Replacements in a minibinder against a bacterial AMP-binding enzyme C-terminal domain

The surface this binder covers is a largely hydrophobic patch, formed by strands and a neighboring helix and bordered by loops and charged side chains. It belongs to a bacterial AMP-binding enzyme C-terminal domain-containing protein, of which this sequence may be just one domain. Every structure here is a model, and every verdict on binding comes from a prediction, with nothing measured.

Target sequence: MPAVVAKPDEKWGEVPCAFIEMVKDKPVSEKELIDFCKETLAGFKVPKKVVFCDLPKTSTGKIQKFELRKQV

Starting binder: SYERLEDRIDRLAASFAEPEDPRDIAAAIMLQTDFDDLLRRLARSSDPAENRRLIRETEREMERNLYRFLPPRVARRVVREMRAIMRELARLN

This is the structural model for those sequences.
């Protein structure tokens, strides 16, 4: 389950920071994912950072992006 | 209201993004990033014609990228829901 928030960036103004929730193991690494995105996405869409973590959610399952923005 | 649409976009991304598939994750990142960027641009503008143009341009870009990364049958389903979200966003502007 991915969640993306904007992170300030000197070169691009803002870049994505991706937080990814895994069920069990993490099948791809941060490096593998960023490298894949560099090959396929415009530079400003390439995540600066990928964090594998449990995502903060409300009781109804809504992702609390406000909490994620505090970490960037 | 934008919070509800953000939630719909996030749930849509989760519905197709397999954590072991970098193509799915890239499509999800693009979808969420483009929507977040659009919301920030809409917050800086009060011109309805410009806002409608931004929404349509972003929708076309999102659709093209979803078809680029996802199997056609999955992409059609995701694009249908994405377009519904974008239509509601347009009604709010």
């Amino acid at each position: 389950m991915p969640a993306v928030v904007a992170k300030p960036d000197e070169k691009w103004g803002e870049v994505p920071c991706a937080f990814i929730e895994m069920v069990k193991d993490k099948p791809v690494s941060e490096k593998e994912l960023i490298d894949f995105c560099k090959e396929t996405l415009a530079g400003f869409k390439v995540p600066k950072k990928v964090v594998f973590c449990d995502l903060p959610k409300t009781s109804t399952g809504k992702i609390q992006k406000f909490e994620l923005r505090k970490q960037v | 209201s934008y919070e509800r649409l953000e939630d719909r976009i996030d749930r849509l991304a989760a519905s197709f993004a397999e954590p072991e598939d970098p193509r799915d994750i890239a499509a999800a990142i693009m979808l969420q990033t483009d929507f977040d960027d659009l919301l920030r641009r809409l917050a800086r503008s009060s011109d309805p014609a410009e806002n409608r143009r931004l929404i349509r341009e972003t929708e076309r870009e999102m659709e093209r990228n979803l078809y680029r990364f996802l199997p056609p049958r999955v992409a059609r389903r995701v694009v249908r829901e994405m377009r519904a979200i974008m239509r509601e966003l347009a009604r709010l502007n």

The binder has 93 residues and meets the target with three helices. Each mutant is a single replacement made in the best design so far, which I call the reference, and is compared with it. The starting binder is the first reference.

1. E6T, in the binder's first helix, makes no real difference to the calculation. The glutamate forms a salt bridge with target R69, whereas the shorter, uncharged threonine only grazes target K65. Binder D36 also loses its bridge to target R69, and binder R11 its hydrogen bond to the backbone of target T60. These polar contacts appear dispensable in the starting pose, and the reference stays.

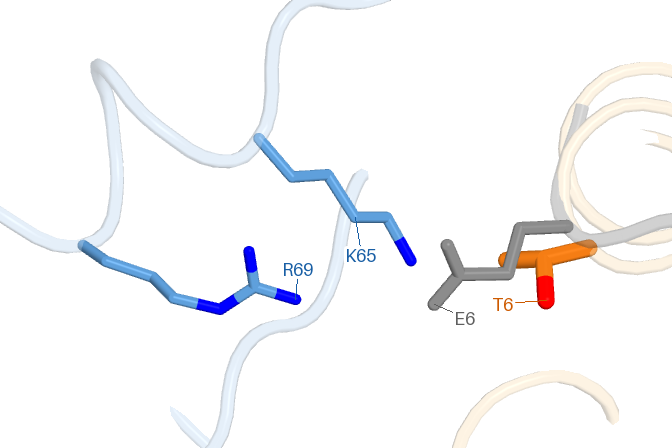
E6T beside target K65 and R69, with the old side chain in gray, the new one in orange and target residues in blue. The close-ups each come from a single predicted structure, whose polar contacts are dashed; some don't hold up in repeat predictions, and the text doesn't count them.

2. R40D, in the second helix, is neither favored nor disfavored. Arginine lies against target E14 and pairs with its charge, while aspartate puts a like charge next to it. The same R11 and D36 contacts disappear as in the first mutant. One would expect a penalty, and the contacts don't explain its absence. The replacement is not kept.

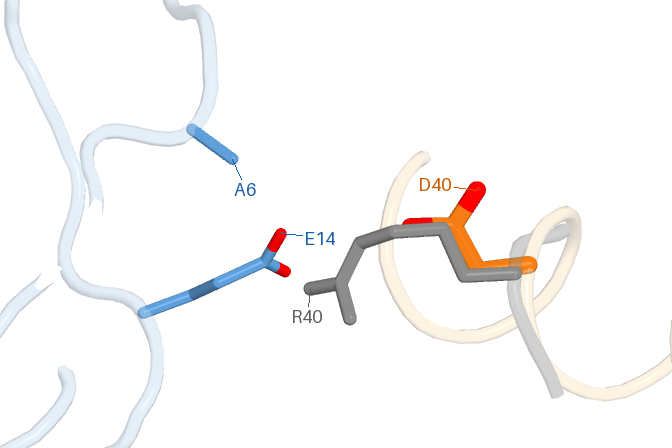
R40D with target A6 and E14.

3. P19D, in the loop between the first two helices, is strongly favored by the calculation. Proline only brushes target P27 and V28, but the aspartate hydrogen-bonds through its backbone to target K24. Next door, binder E20 gains packing on target M22 and a hydrogen bond to the backbone of target V23. Binder E6 also settles against target K65, while binder A17, R68 and F69 give up contacts. Proline restricts the backbone and has no amide hydrogen, so removing it plausibly lets the loop fit the target better. This mutant becomes the reference.

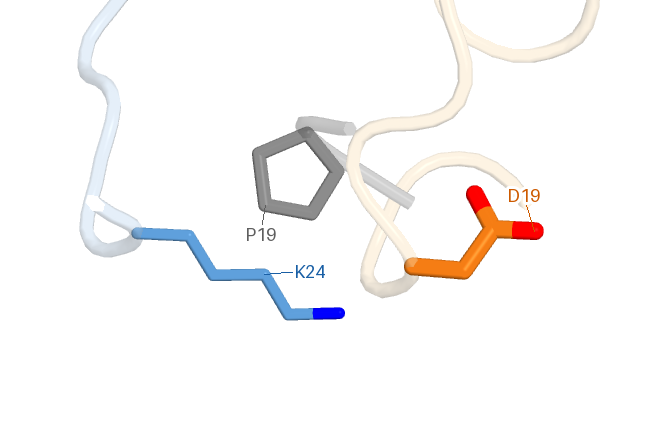
P19D with target K24, the old binder superimposed on the new pose.

4. The calculation disfavors E20I, at the next loop position. Glutamate rests along target M22, V23 and K24 and hydrogen-bonds to the backbone of V23 and K24. Isoleucine packs against target M22 and V28, but its side chain cannot make hydrogen bonds. Binder D19 trades its backbone bond to target K24 for a salt bridge, and binder E6 loses its bridge to target R69. Hydrophobic contact seems a poor substitute for the loop's polar attachment.

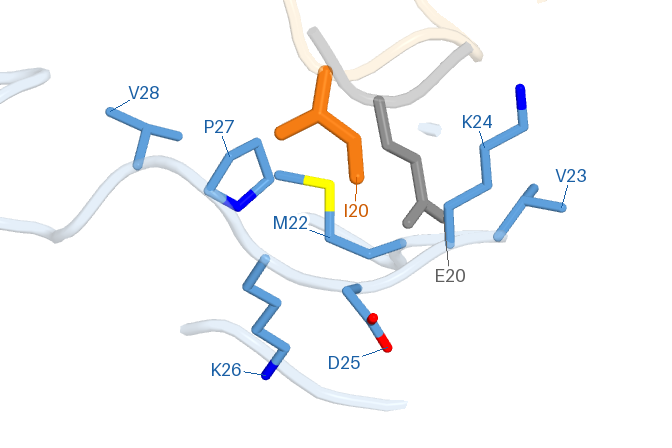
E20I along the target stretch from M22 to V28.

5. A17G, near the end of the first helix, is also disfavored. Alanine only just reaches target P2, and glycine makes no lasting contact. Further off, binder E6 stops packing on target K65. So little is lost locally that the cause may be glycine's flexibility, which could loosen the helix leading into the loop.

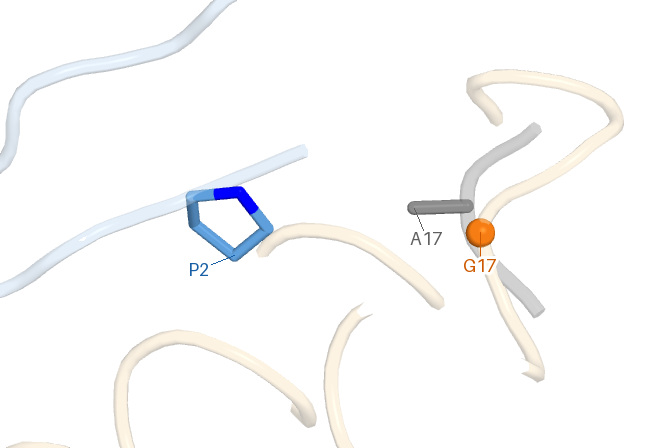
A17G next to target P2.

6. With N65T, in the third helix, the prediction is essentially unchanged. Asparagine hydrogen-bonds to target T40, which threonine hardly contacts. Binder R23 gains a salt bridge to target E39, while binder A14 and I29 lose packing on target M1 and P47, respectively. Either these changes offset one another or the hydrogen bond is worth little. The reference keeps N65.

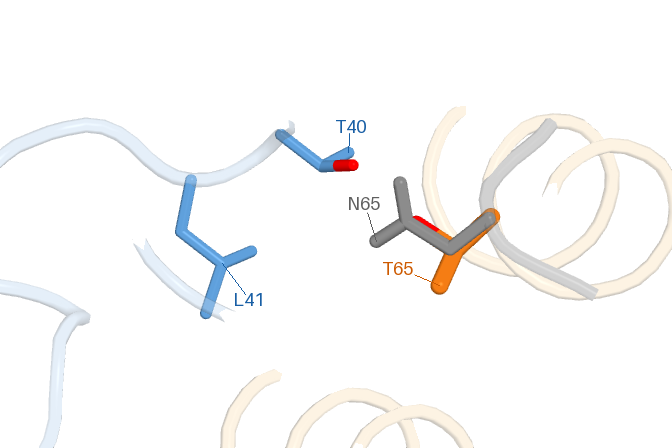
N65T with target T40 and L41.

7. A26S, in the second helix, comes out level with the reference. Both side chains sit against target F36, and no other contact changes. Serine is nearly as small as alanine, which is probably why its hydroxyl is tolerated beside the aromatic ring. Alanine stays.

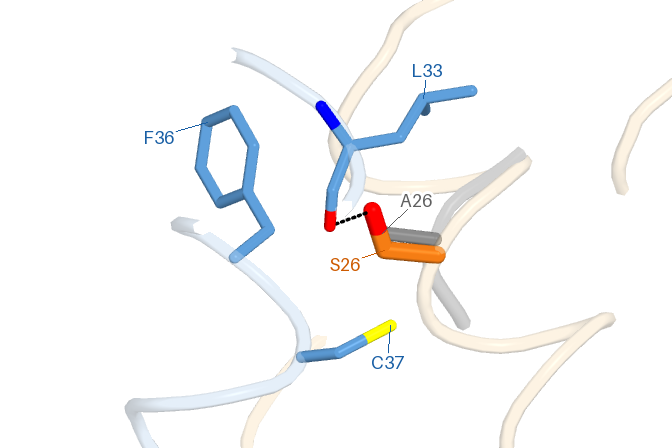
A26S with target L33, F36 and C37.

8. R40M is disfavored by the calculation. In the current reference, arginine packs on target A6 and E14 and forms a salt bridge with E14. Methionine is long but neutral, and makes only glancing contact with either. Binder N65 gains packing on target T40, evidently without compensating. Losing arginine's packing and charge may be the cost, although the neutral R40D result, obtained before P19D, shows that it is not needed in every background.

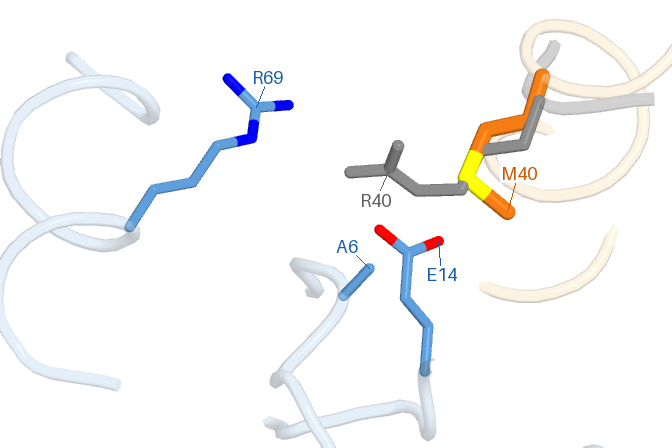
R40M with target A6, E14 and R69.

9. For D36S, one turn earlier in that helix, the outcome is unfavorable. Aspartate lightly touches target V4, V5, A6 and R69, and serine holds no steady contact. Binder E6 loses its salt bridge to target R69, and binder R40 its packing on target E14. The aspartate may therefore matter indirectly, by helping to position the charged residues around it.

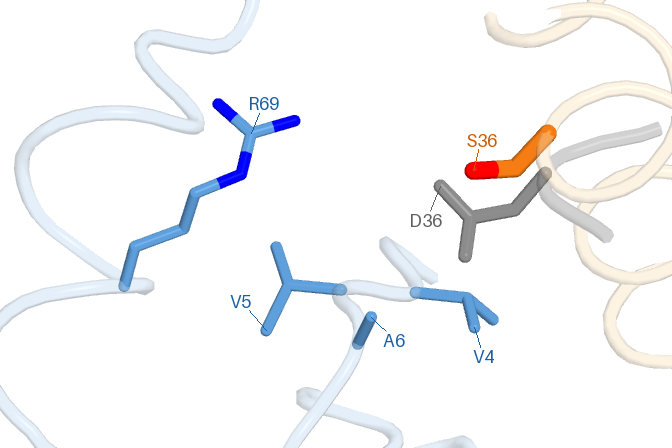
D36S with target V4, V5, A6 and R69.

10. The calculation goes against E6Q. The glutamate now packs on target K65 and bridges to both K65 and target R69. Glutamine has a similar shape without the charge, and scarcely touches K65. Binder R11 and A14 also lose their contacts with target T60 and M1, respectively. E6T is harmless in the starting design, so the acid seems to matter more once it is as closely engaged as it is after P19D.

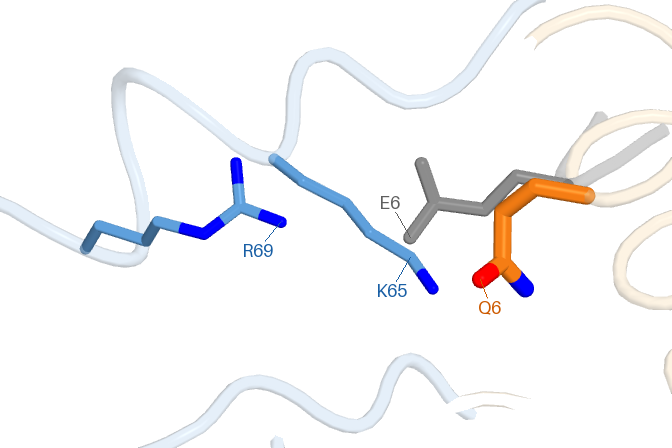
E6Q with target K65 and R69.

11. P22R, at the start of the second helix, is disfavored. Proline sits against E32 and F36 on the target's helix. Arginine packs on target V28 instead and makes no salt bridge with E32, though binder R68 regains a hydrogen bond to the backbone of target T40. A compact ring, well suited to starting a helix, probably fits here better than a long, flexible chain.

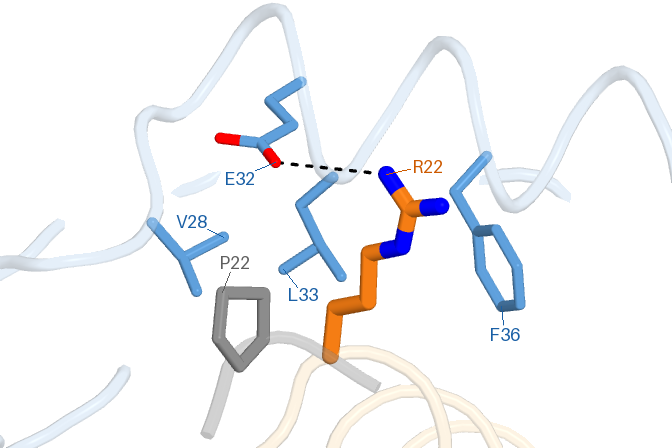
P22R with target V28, E32, L33 and F36.

12. E20P is heavily disfavored by the calculation. Proline packs on target M22, K26 and V28, but the hydrogen bonds to the backbone of target V23 and K24 are gone. Binder D19 loses its backbone bond as well, and binder P22 and I25 come away from target E32 and M22, respectively. Contacts return at binder A17, R68 and F69, much as in the starting design. Stiffening the loop here appears to undo the fit gained with P19D.

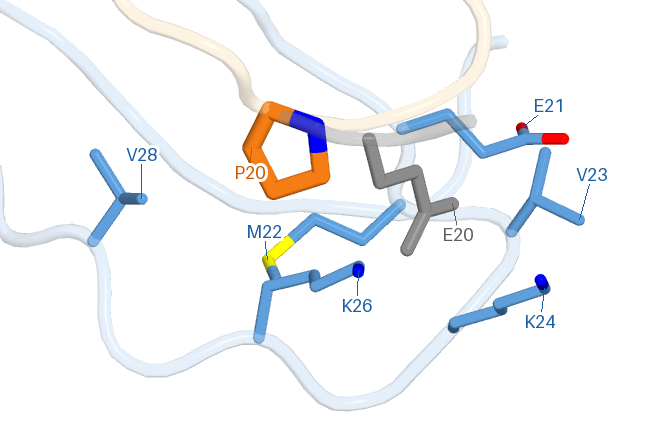
E20P with target E21, M22, V23, K24, K26 and V28.

13. The calculation disfavors I25S, in the second helix, by a wide margin. Isoleucine spans target M22 and L33, while serine reaches only L33. Binder I29 picks up contact with target L33, but binder D19, E20 and P22 all lose contacts. A small polar residue likely leaves this hydrophobic spot underfilled and the adjoining loop less well supported.

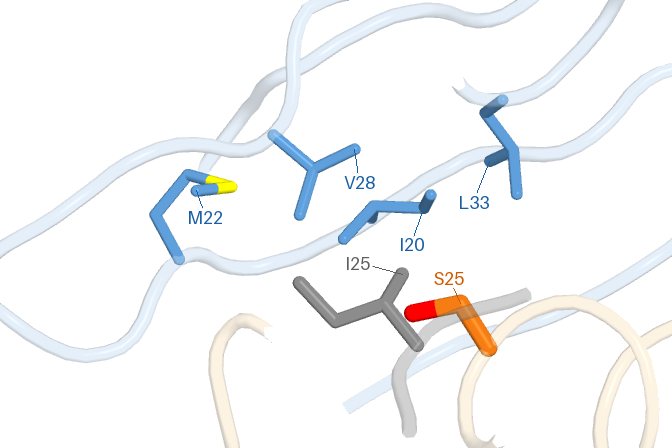
I25S with target I20, M22, V28 and L33.

14. E20K proves strongly disfavored. Lysine lies against target K24 and K26, bringing its positive charge close to that of K24, and loses the glutamate's hydrogen bonds. Binder D19 shifts to target M22 and V23, and binder P22 leaves target E32 and F36. All the replacements tried at position 20 give up the bonds to the target backbone, which is the likeliest shared cause, and repulsion may add to it here.

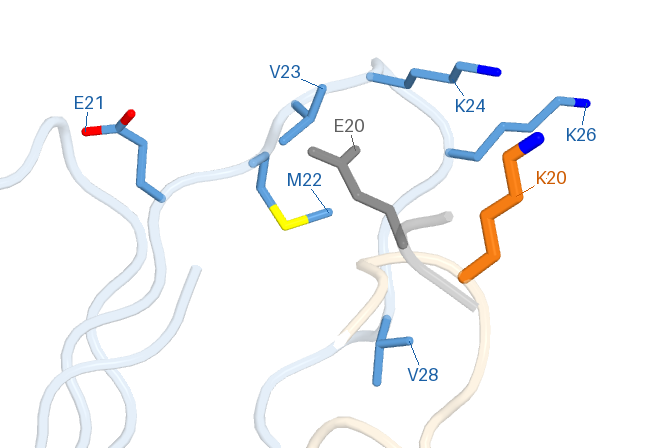
E20K with target E21, M22, V23, K24, K26 and V28.

15. A28F, in the second helix, is sharply disfavored by the calculation. Alanine packs on target P2, yet the much larger phenylalanine makes only marginal contact with it. In the first helix, binder E3 loses its salt bridge to target K62, and binder E6 its packing on target K65. The ring probably lacks room and disturbs how the helices sit.

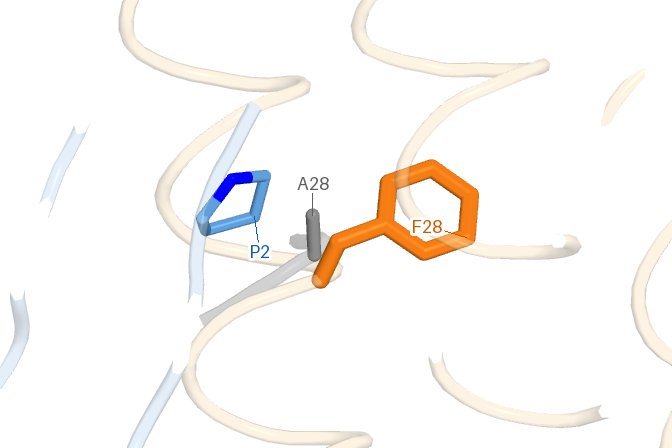
A28F next to target P2.

16. R40Y is disfavored too. Tyrosine still packs on target E14, but it loses the salt bridge and the packing on target A6. Taken with R40M, this suggests that a large neutral side chain cannot stand in for arginine in this reference.

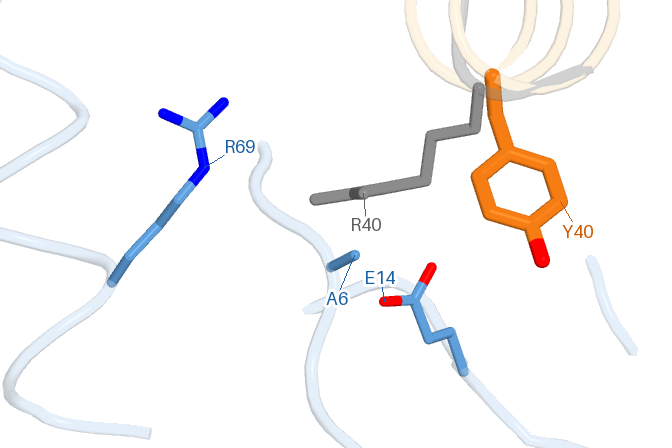
R40Y with target A6, E14 and R69.

17. The calculation strongly favors T33V, in the middle of the second helix. Threonine packs on target P16 and K45, and valine keeps both while adding target V4. Binder I25 gains packing on target V28, and binder D37 on target K45. Some contacts go, including the backbone bond from binder D19 to target K24 and the packing of binder P22 on target F36. Valine has threonine's shape with a methyl in place of the hydroxyl, so the gain plausibly comes from no longer burying a polar group against a hydrophobic surface. This mutant becomes the reference.

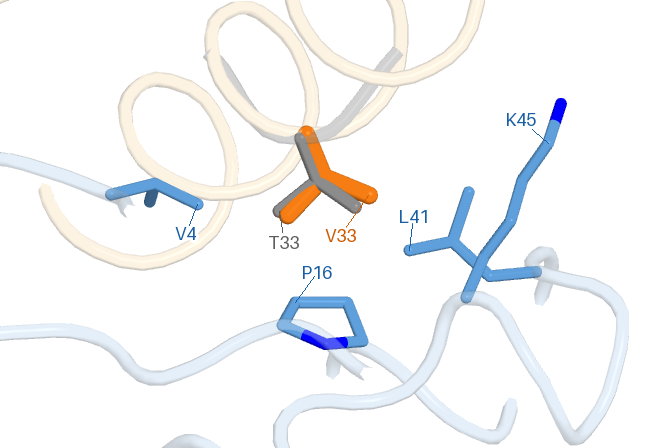
T33V with target V4, P16, L41 and K45.

The best design overall carries P19D and T33V. The calculation favors it far above the starting binder and models its interface with confidence.

Final binder: SYERLEDRIDRLAASFAEDEDPRDIAAAIMLQVDFDDLLRRLARSSDPAENRRLIRETEREMERNLYRFLPPRVARRVVREMRAIMRELARLN

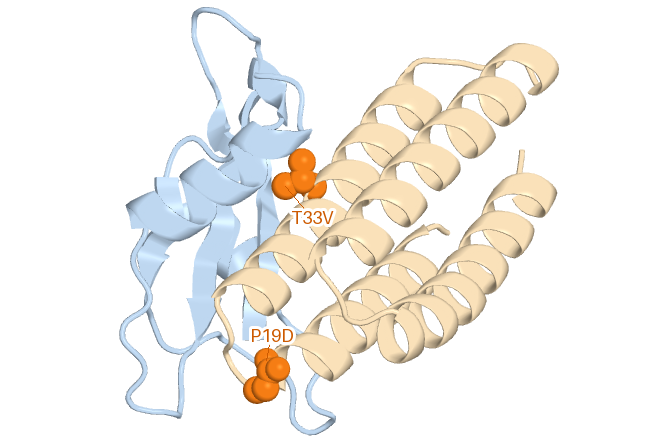
The final complex, with the target in pale blue, the binder in pale orange and the side chains that differ from the start as orange spheres.

What the predictions favor against this target is, first, a well-fitted hydrophobic face on the binder's second helix. I25 covers target M22, V28 and L33, and V33 covers target V4, P16 and K45, with binder I29 and M30 packing between them, although those two are untested. Compact residues suit the edges of that face: proline at 22, alanine or serine at 26, and alanine at 28.

The predictions also favor a binder loop that can hydrogen-bond to the target stretch from V23 to K26. That means aspartate over proline at 19, glutamate at 20, and alanine over glycine at 17. Around the rim, they prefer to keep binder E6 near target K65, binder R40 near target E14, and binder D36 alongside, though the evidence at 6 and 40 depends on the background. Binder N65 appears more forgiving.

The largest predicted penalties, and so the things most worth avoiding, come from proline or lysine at 20, a small polar residue at 25, and a bulky ring at 28.